# Designing a minibinder against a bacterial alpha-L-fucosidase

The starting design was an 86-residue minibinder that laid one of its strands alongside a strand of the target, a bacterial alpha-L-fucosidase.

Target sequence: MTWKSAKQCIDLLINHVCCNGNLLMNVGPNARGQFDARAMQRLDDFGRWMSANSRSIYGCGPAPEEFPVPRDCRYTWNPETRRLYLHIMNWPFKHIHLYKLAGKLKYAQFLHDGSEVLLRESASEIHEGLNSKSPAGAATLDFPVVKPDVEVPVVELFLK

Starting design: GYNENLLKAGPFEGLGPQPFFVLYRVPPKKNAKEIRKRIEKEVRKEFKKYREELKKIDLDDEEAVDEAFERLEKRVNEVINKILSS

Predicted complex (target, then binder):
Amino acid sequence: MTWKSAKQCIDLLINHVCCNGNLLMNVGPNARGQFDARAMQRLDDFGRWMSANSRSIYGCGPAPEEFPVPRDCRYTWNPETRRLYLHIMNWPFKHIHLYKLAGKLKYAQFLHDGSEVLLRESASEIHEGLNSKSPAGAATLDFPVVKPDVEVPVVELFLK
Amino acid sequence: GYNENLLKAGPFEGLGPQPFFVLYRVPPKKNAKEIRKRIEKEVRKEFKKYREELKKIDLDDEEAVDEAFERLEKRVNEVINKILSS
């Protein structure tokens, strides 16, 4: 069986953009040109993701090497707009640390609904009295407990 | 980054819109528009070859169908890379 789920198609798309590769993907009917209910659902789900998140795919490629990729995430990068896109493959507990990005970001938002994602930068080397820590050199994204209702949430990061 | 970097391979014989996605990157160059048009033209030729191959095989033979798609994928990738390297 050569069928892929919508999630598998999205993952494949993101992975190719990260590696600057070419992609040919069948997201629709079988070789006989037939759609079944599962194929229609996959096309709808994929299209919905693209309608909200295509900005993280079109015009994008590999991120600058100096920015380590967080665990279970992927970066794509648009050099024309200076936008870095964080694709979250597994929803994190509370936050993600973006190493080497402290002082380099001016804003963060989800693509699916445009809502702001709270950015905080690492404190100085002095952490006394702090309730939570942000690693030195990192910009930290704070997330809601509940994963957004989207297959792969994407955060648009605005570089200075 | 616009939709022009994702080719739509039209549906086969009345299949809904956009059953295939082709993604590629054209570096910023003076002739980027012409490169995109040439890629689209040459990739569509490869899809025509693929459709002709499908007419010659038993569509219930899943291995043969998979191999035809793999050949299409290889040819599309080669055509795009050749144009981008020229």
């Amino acid at each position: 069986m050569t069928w892929k789920s919508a999630k598998q198609c999205i993952d494949l798309l993101i992975n190719h953009v990260c590696c600057n590769g070419n992609l040919l993907m069948n997201v629709g009917p079988n070789a006989r040109g037939q759609f079944d209910a599962r194929a229609m659902q996959r096309l709808d789900d994929f299209g919905r993701w693209m309608s909200a998140n295509s900005r993280s795919i079109y015009g994008c490629g590999p991120a600058p090497e100096e920015f380590p990729v967080p665990r279970d995430c992927r970066y794509t990068w648009n050099p024309e707009t200076r936008r870095l896109y964080l694709h979250i493959m597994n929803w994190p507990f509370k936050h993600i640390h973006l190493y080497k990005l402290a002082g380099k970001l001016k804003y963060a938002q989800f693509l699916h609904d445009g809502s702001e994602v709270l950015l905080r930068e690492s404190a100085s080397e002095i952490h006394e009295g702090l309730n939570s820590k942000s690693p030195a050199g990192a910009a930290t994204l704070d997330f809601p407990v509940v994963k957004p209702d989207v297959e792969v949430p994407v955060v648009e990061l605005f570089l200075k | 980054g616009y939709n022009e970097n994702l080719l739509k391979a039209g549906p086969f014989e009345g299949l809904g819109p956009q059953p295939f996605f082709v993604l590629y990157r054209v570096p910023p160059k003076k002739n980027a528009k012409e490169i995109r048009k040439r890629i689209e033209k040459e990739v569509r030729k490869e899809f025509k070859k693929y459709r002709e191959e499908l007419k010659k095989i038993d569509l219930d033979d899943e291995e043969a169908v998979d191999e035809a798609f793999e050949r299409l994928e290889k040819r599309v990738n080669e055509v795009i890379n050749k144009i981008l390297s020229s």

Binder P19, F21 and L23 formed backbone hydrogen bonds along the target stretch from L23 to G28. Binder F20, F47, F69, L72 and E73 gathered around target L24. Nearby, binder N77 and N81 hydrogen-bonded to target N22, R25 did so to target N20, and D60 formed a salt bridge with target R32.

None of these binders was made or assayed, so every structure and outcome is a computed prediction. We will compare each candidate with the parent sequence, meaning the best design up to that point.

## 1. F20->W + N77->E

Binder F20 rested against target L24 and N26, while N77, on the second helix, hydrogen-bonded to target N22. The predicted affinity with F20->W + N77->E trailed that of the parent sequence. The candidate had no reliable placement on the target. Tryptophan may have been too bulky, but either mutation could have been responsible.

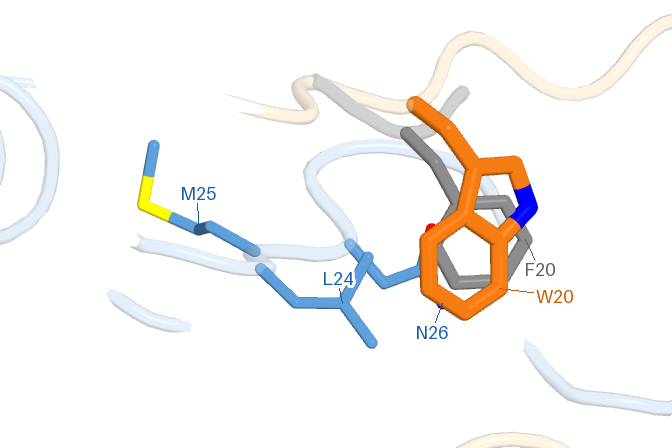
F20->W beside target L24, M25 and N26, with the old side chain gray, the new one orange and target residues blue, as in all close-ups. Each close-up shows one of several predicted models, with close polar atoms joined by dashes; only those that persist from model to model count as bonds in the text.

## 2. N3->Q + E4->H

In the binder's first strand, N3 only grazed target Y58, and E4 had no lasting contact. Introducing N3->Q + E4->H increased the predicted affinity, and this became the parent sequence.

Binder Q3 hydrogen-bonded to the backbone of target G59. H4 lay against target V17 and N20, hydrogen-bonded to the backbone of G21 and C60, and paired its own backbone with G59 and C60. The pose shifted: binder L23 gained contacts with target H16, V17 and L23, while binder F47 left target L24, and R25 and N77 lost their original hydrogen bonds. Anchoring the first strand probably outweighed those losses, though the credit belongs to the pair.

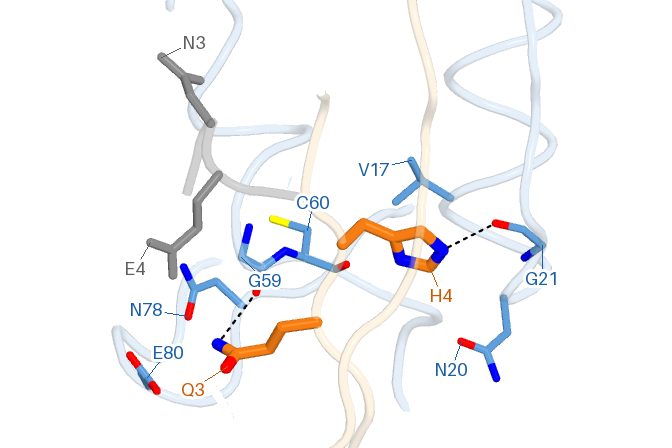
N3->Q + E4->H near target V17, N20, G21, G59 and C60, with the old binder laid onto the new pose.

## 3. R25->M + D60->N

Binder R25 now leaned on target N20 and hydrogen-bonded to its backbone, while its own backbone bonded to target N22. Binder D60 paired with target R32. Comparing R25->M + D60->N with the parent sequence, the predicted advantage went heavily to the parent. No convincing complex emerged. Both mutations removed a charge, and methionine cannot donate arginine's side-chain hydrogen bonds, which may have mattered.

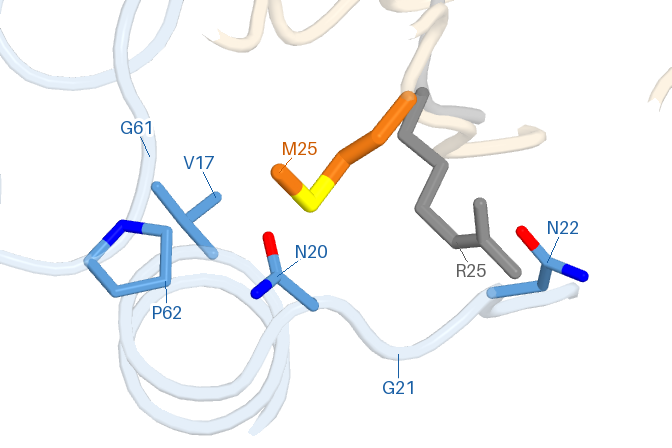
R25->M near target V17, N20, G21 and N22.

## 4. Q3->N + I35->V

Binder Q3 touched target G59 and bonded to its backbone, whereas I35, in the first helix, had no regular target partner. The Q3->N + I35->V candidate was predicted to associate less readily than the parent sequence. Its pose was uncertain. The shorter asparagine may have fallen short of target G59, although valine could also have loosened the binder's fold.

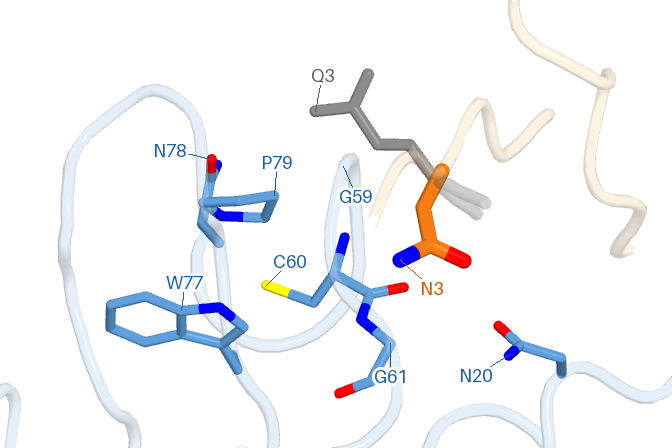
Q3->N near target G59, C60, G61 and P79.

## 5. F21->Q + Y24->A

Binder F21 paired its backbone with target M25 and set its ring against V27 and F46. Binder Y24 just brushed target N22. Edited by F21->Q + Y24->A, the binder was expected to bind far less strongly, and it found no settled position. Polar glutamine seems ill suited to that hydrophobic patch, but two aromatic rings went at once, so the blame cannot be assigned.

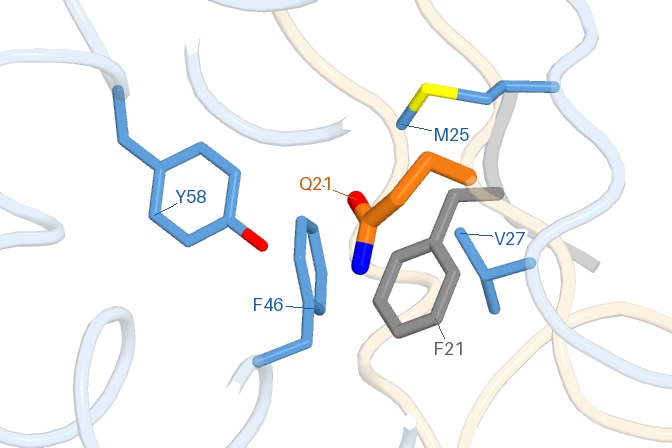
F21->Q near target M25, V27 and F46.

## 6. N5->L

Binder N5, in the first strand, made only glancing contact with target Y58. The predicted affinity conferred by N5->L fell below that of the parent sequence. No trustworthy pose was obtained, and so faint a contact does not explain the loss.

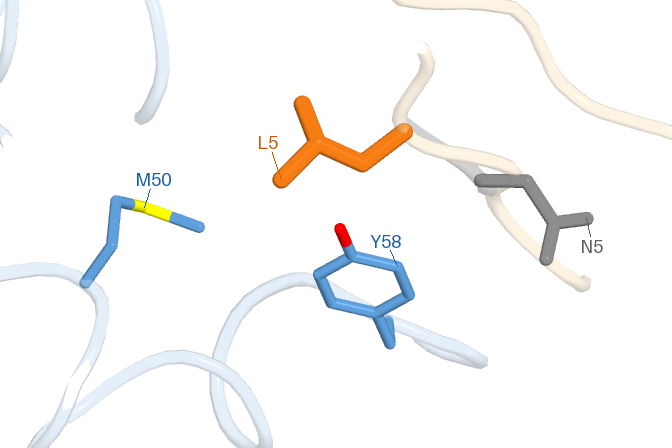
N5->L near target M50 and Y58, with the variant laid onto the earlier design's pose.

## 7. Y24->L

Binder Y24, in the second strand, hardly reached target N22. Introducing Y24->L sharply decreased the predicted affinity and left the binding mode unresolved. Target contacts do not account for this. Since leucine here and the earlier alanine-bearing candidate both fared badly, the tyrosine may have supported the binder's own structure.

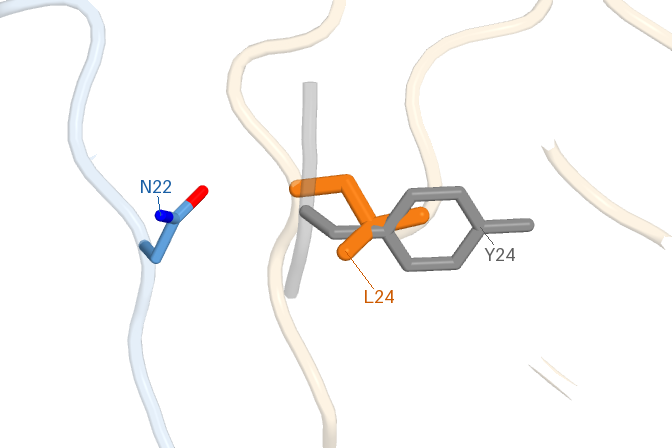
Y24->L beside target N22, with the variant laid onto the earlier design's pose.

## 8. N81->E

Binder N81, late in the second helix, hydrogen-bonded to target N22. Between N81->E and the parent sequence, the candidate had a large advantage in predicted binding, and it became the new parent.

Binder E81 kept the bond to target N22, and binder N77 regained its own. Binder Q3 also picked up target P79, and F69 met target N26. A longer, charged acceptor may have suited the amide of target N22 and seated the helix better, though these modest changes only partly explain so large a gain.

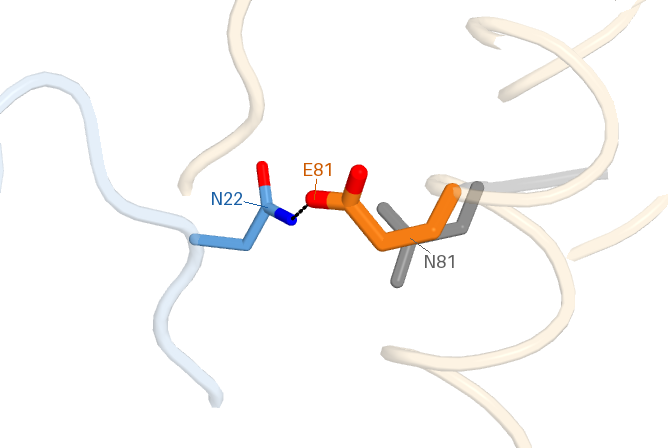
N81->E beside target N22.

## 9. D66->W + L72->Y

On the binder's second helix, D66 touched target M1 and L72 nestled against target L24. The D66->W + L72->Y candidate was predicted to associate much less readily than the parent sequence. It could not be placed with confidence. Either large ring might have disrupted the fit of the helix.

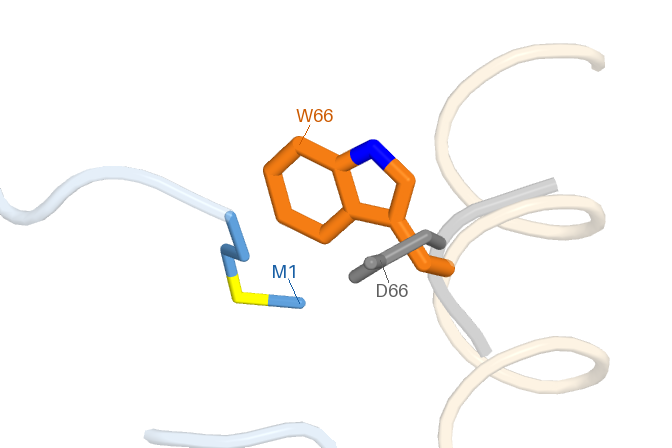
D66->W beside target M1, with the variant laid onto the earlier design's pose.

## 10. L72->G + E81->V

Binder L72 helped cover target L24, and E81 hydrogen-bonded to target N22. With L72->G + E81->V, the binder was expected to hold the target far more weakly. No clear pose remained. Glycine removes the side chain and tends to destabilize helices, while valine's side chain cannot hydrogen-bond, so either could have done the damage.

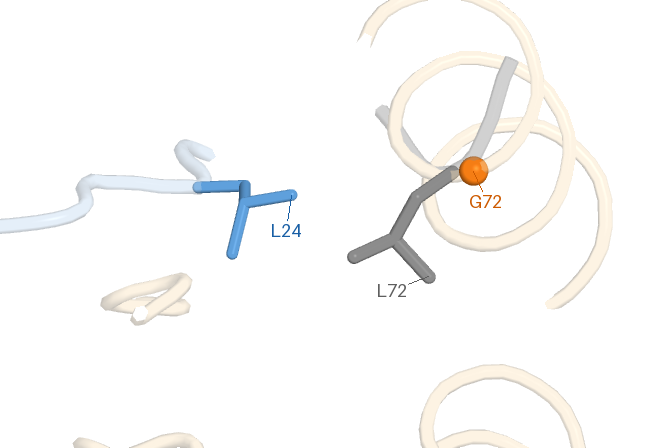
L72->G beside target L24, with the variant laid onto the earlier design's pose.

## 11. H4->K + V22->H

Binder H4 sat against target V17 and N20 and bonded to the backbone of G21, G59 and C60. Binder V22 only skimmed target L23 and L24. The modelled affinity with H4->K + V22->H lagged far behind that of the parent sequence, and the complex was poorly defined. Flexible lysine may not have reproduced the ring's fit, or histidine at 22 may have disturbed the second strand.

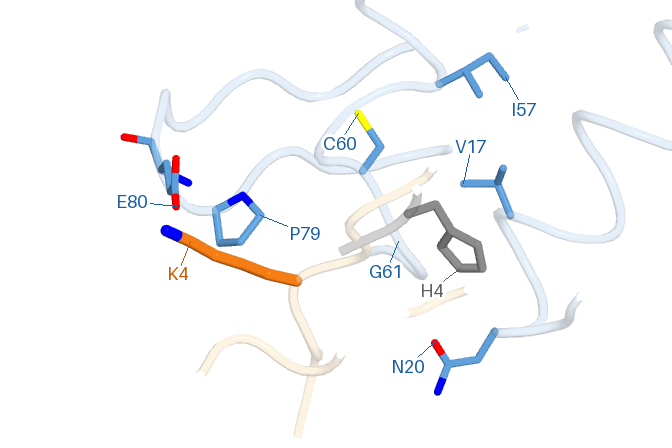
H4->K near target V17, N20 and C60, with the variant laid onto the earlier design's pose.

## 12. H4->Y + R25->E

Binder H4 and R25 both touched target N20 and hydrogen-bonded to the backbone of its loop. Introducing H4->Y + R25->E greatly decreased the predicted affinity. No dependable arrangement was found. Tyrosine is larger than histidine, and glutamate would face backbone carbonyls with no hydrogen to donate; either is a plausible cause.

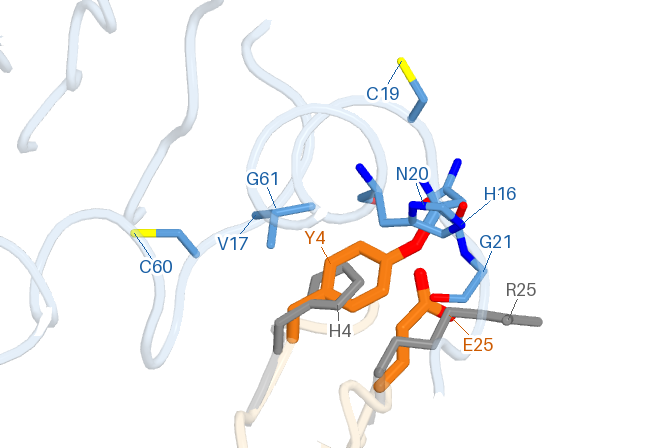
H4->Y + R25->E near target V17, N20, G21 and C60.

## 13. D60->S

Binder D60, in a loop, formed the salt bridge with target R32. In predicted binding, D60->S and the parent sequence roughly tied, and the parent was retained. Serine scarcely reached target R32, so the bridge apparently contributed little, perhaps because water competes well for such charges.

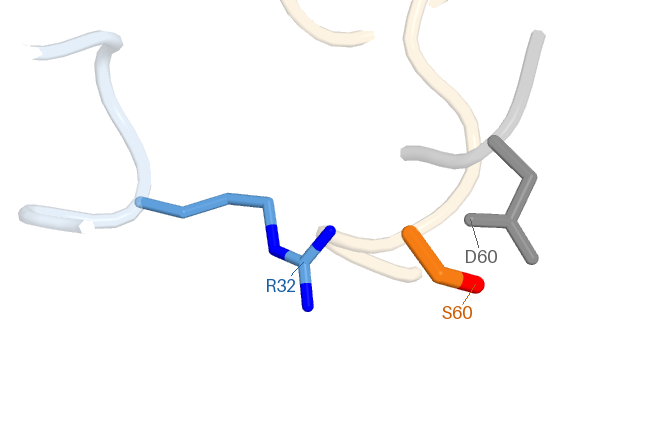
D60->S beside target R32.

## 14. R25->N

Binder R25 lay along target N20, bonded to its backbone, and made a main-chain bond to target N22. The R25->N candidate was predicted to associate far less readily than the parent sequence, with no credible pose. This mutation stood alone, and the candidates with methionine or glutamate here had also done badly. The position probably needed arginine's combination of reach, positive charge and hydrogen-bond donors.

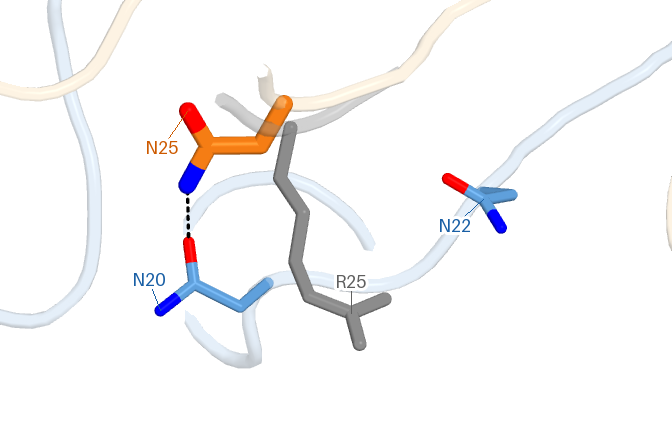
R25->N beside target N20 and N22.

## 15. K8->E + P19->T

Binder K8 lightly touched target Y58. Binder P19, just before the second strand, paired its backbone with target V27 and contacted G28, P29 and F35. Edited by K8->E + P19->T, the binder was predicted to bind more strongly, and both mutations entered the parent sequence.

Binder E8 had no persistent contact. T19 kept the bond to target V27, added a backbone hydrogen bond to N26 and met L43. Binder L6 gained a backbone bond to target Y58, and P17 traded target F35 for P29 and G33. Binder V65 and D66 lost target A31 and M1, respectively. Replacing proline frees a backbone NH, which may have extended the strand pairing, but a contribution from E8 cannot be excluded.

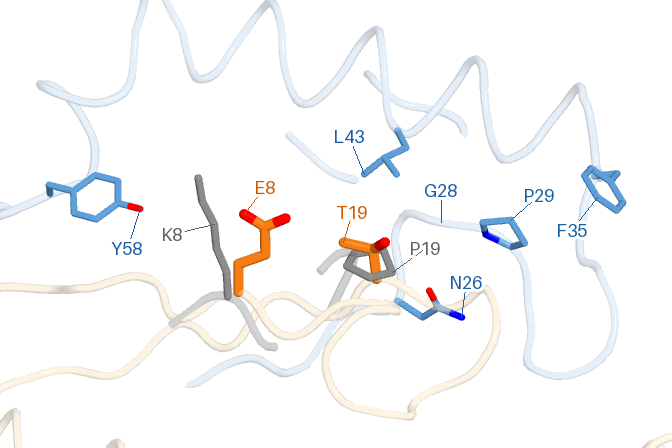
K8->E + P19->T near target N26, G28, P29, L43 and Y58.

## 16. L23->I

Binder L23 fitted among target L13, H16, V17 and L23, and paired its backbone with the last of these. The predicted affinity conferred by L23->I fell far short of that of the parent sequence. The candidate lacked a well-defined pose. Isoleucine matches leucine in size but branches nearer the backbone, suggesting that this pocket selected for shape as well as hydrophobicity.

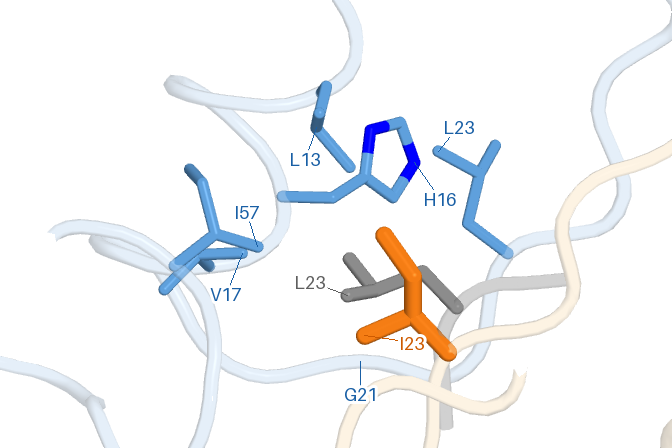
L23->I among target L13, H16, V17 and L23.

## 17. L72->N + I80->A

On the binder's second helix, L72 contacted target L24 and I80 rested on target N22. Introducing L72->N + I80->A steeply decreased the predicted affinity and left the placement in doubt. Both mutations removed hydrophobic surface. Every replacement of binder L72 had accompanied a large loss, which hints that leucine mattered, although none was tried alone.

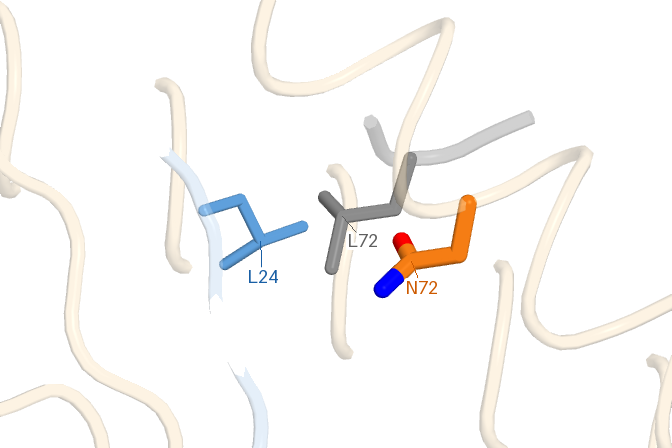
L72->N beside target L24.

## The best design and what the target asks for

The best design was candidate 15, carrying N3->Q + E4->H + K8->E + P19->T + N81->E. Its predicted binding was far better than that of the starting design, and its interface was modelled with confidence.

Final design: GYQHNLLEAGPFEGLGPQTFFVLYRVPPKKNAKEIRKRIEKEVRKEFKKYREELKKIDLDDEEAVDEAFERLEKRVNEVIEKILSS

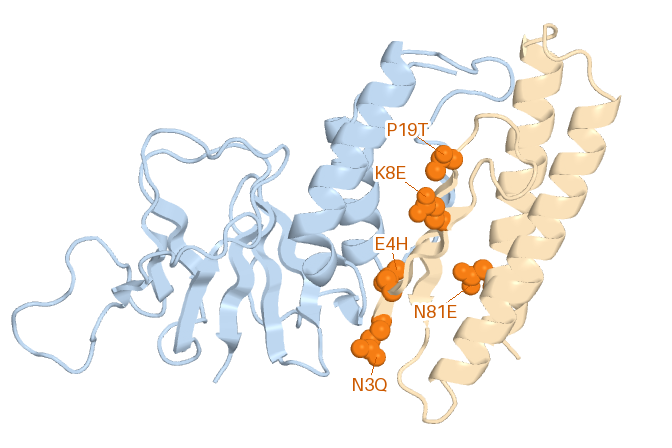
The whole final complex, with the target pale blue, the binder pale orange and side chains that differ from the start as orange spheres.

The predictions favored a binder that paired its backbone with the target from L23 to V27, with threonine at binder position 19, introduced alongside E8. Along that strand, they favored phenylalanine at 21 against target V27, L43 and F46, and leucine specifically at 23, among target L13, H16 and V17. Target L24 stayed under a largely hydrophobic cover that included binder F20, F47, F69 and L72.

Around the target's N20 to N22 loop and its G59 and C60, the predictions favored well-placed hydrogen bonds: binder Q3 and H4 together, arginine at 25, and glutamate at 81, supported by N77. The salt bridge to target R32 appeared dispensable.

The clearest things to avoid were isoleucine at binder position 23, asparagine at 25, and leucine at 24 or, less severely, at 5, two sites that had little contact with the target. Paired mutations also argued, less decisively, against replacing binder H4, F20, F21 or L72.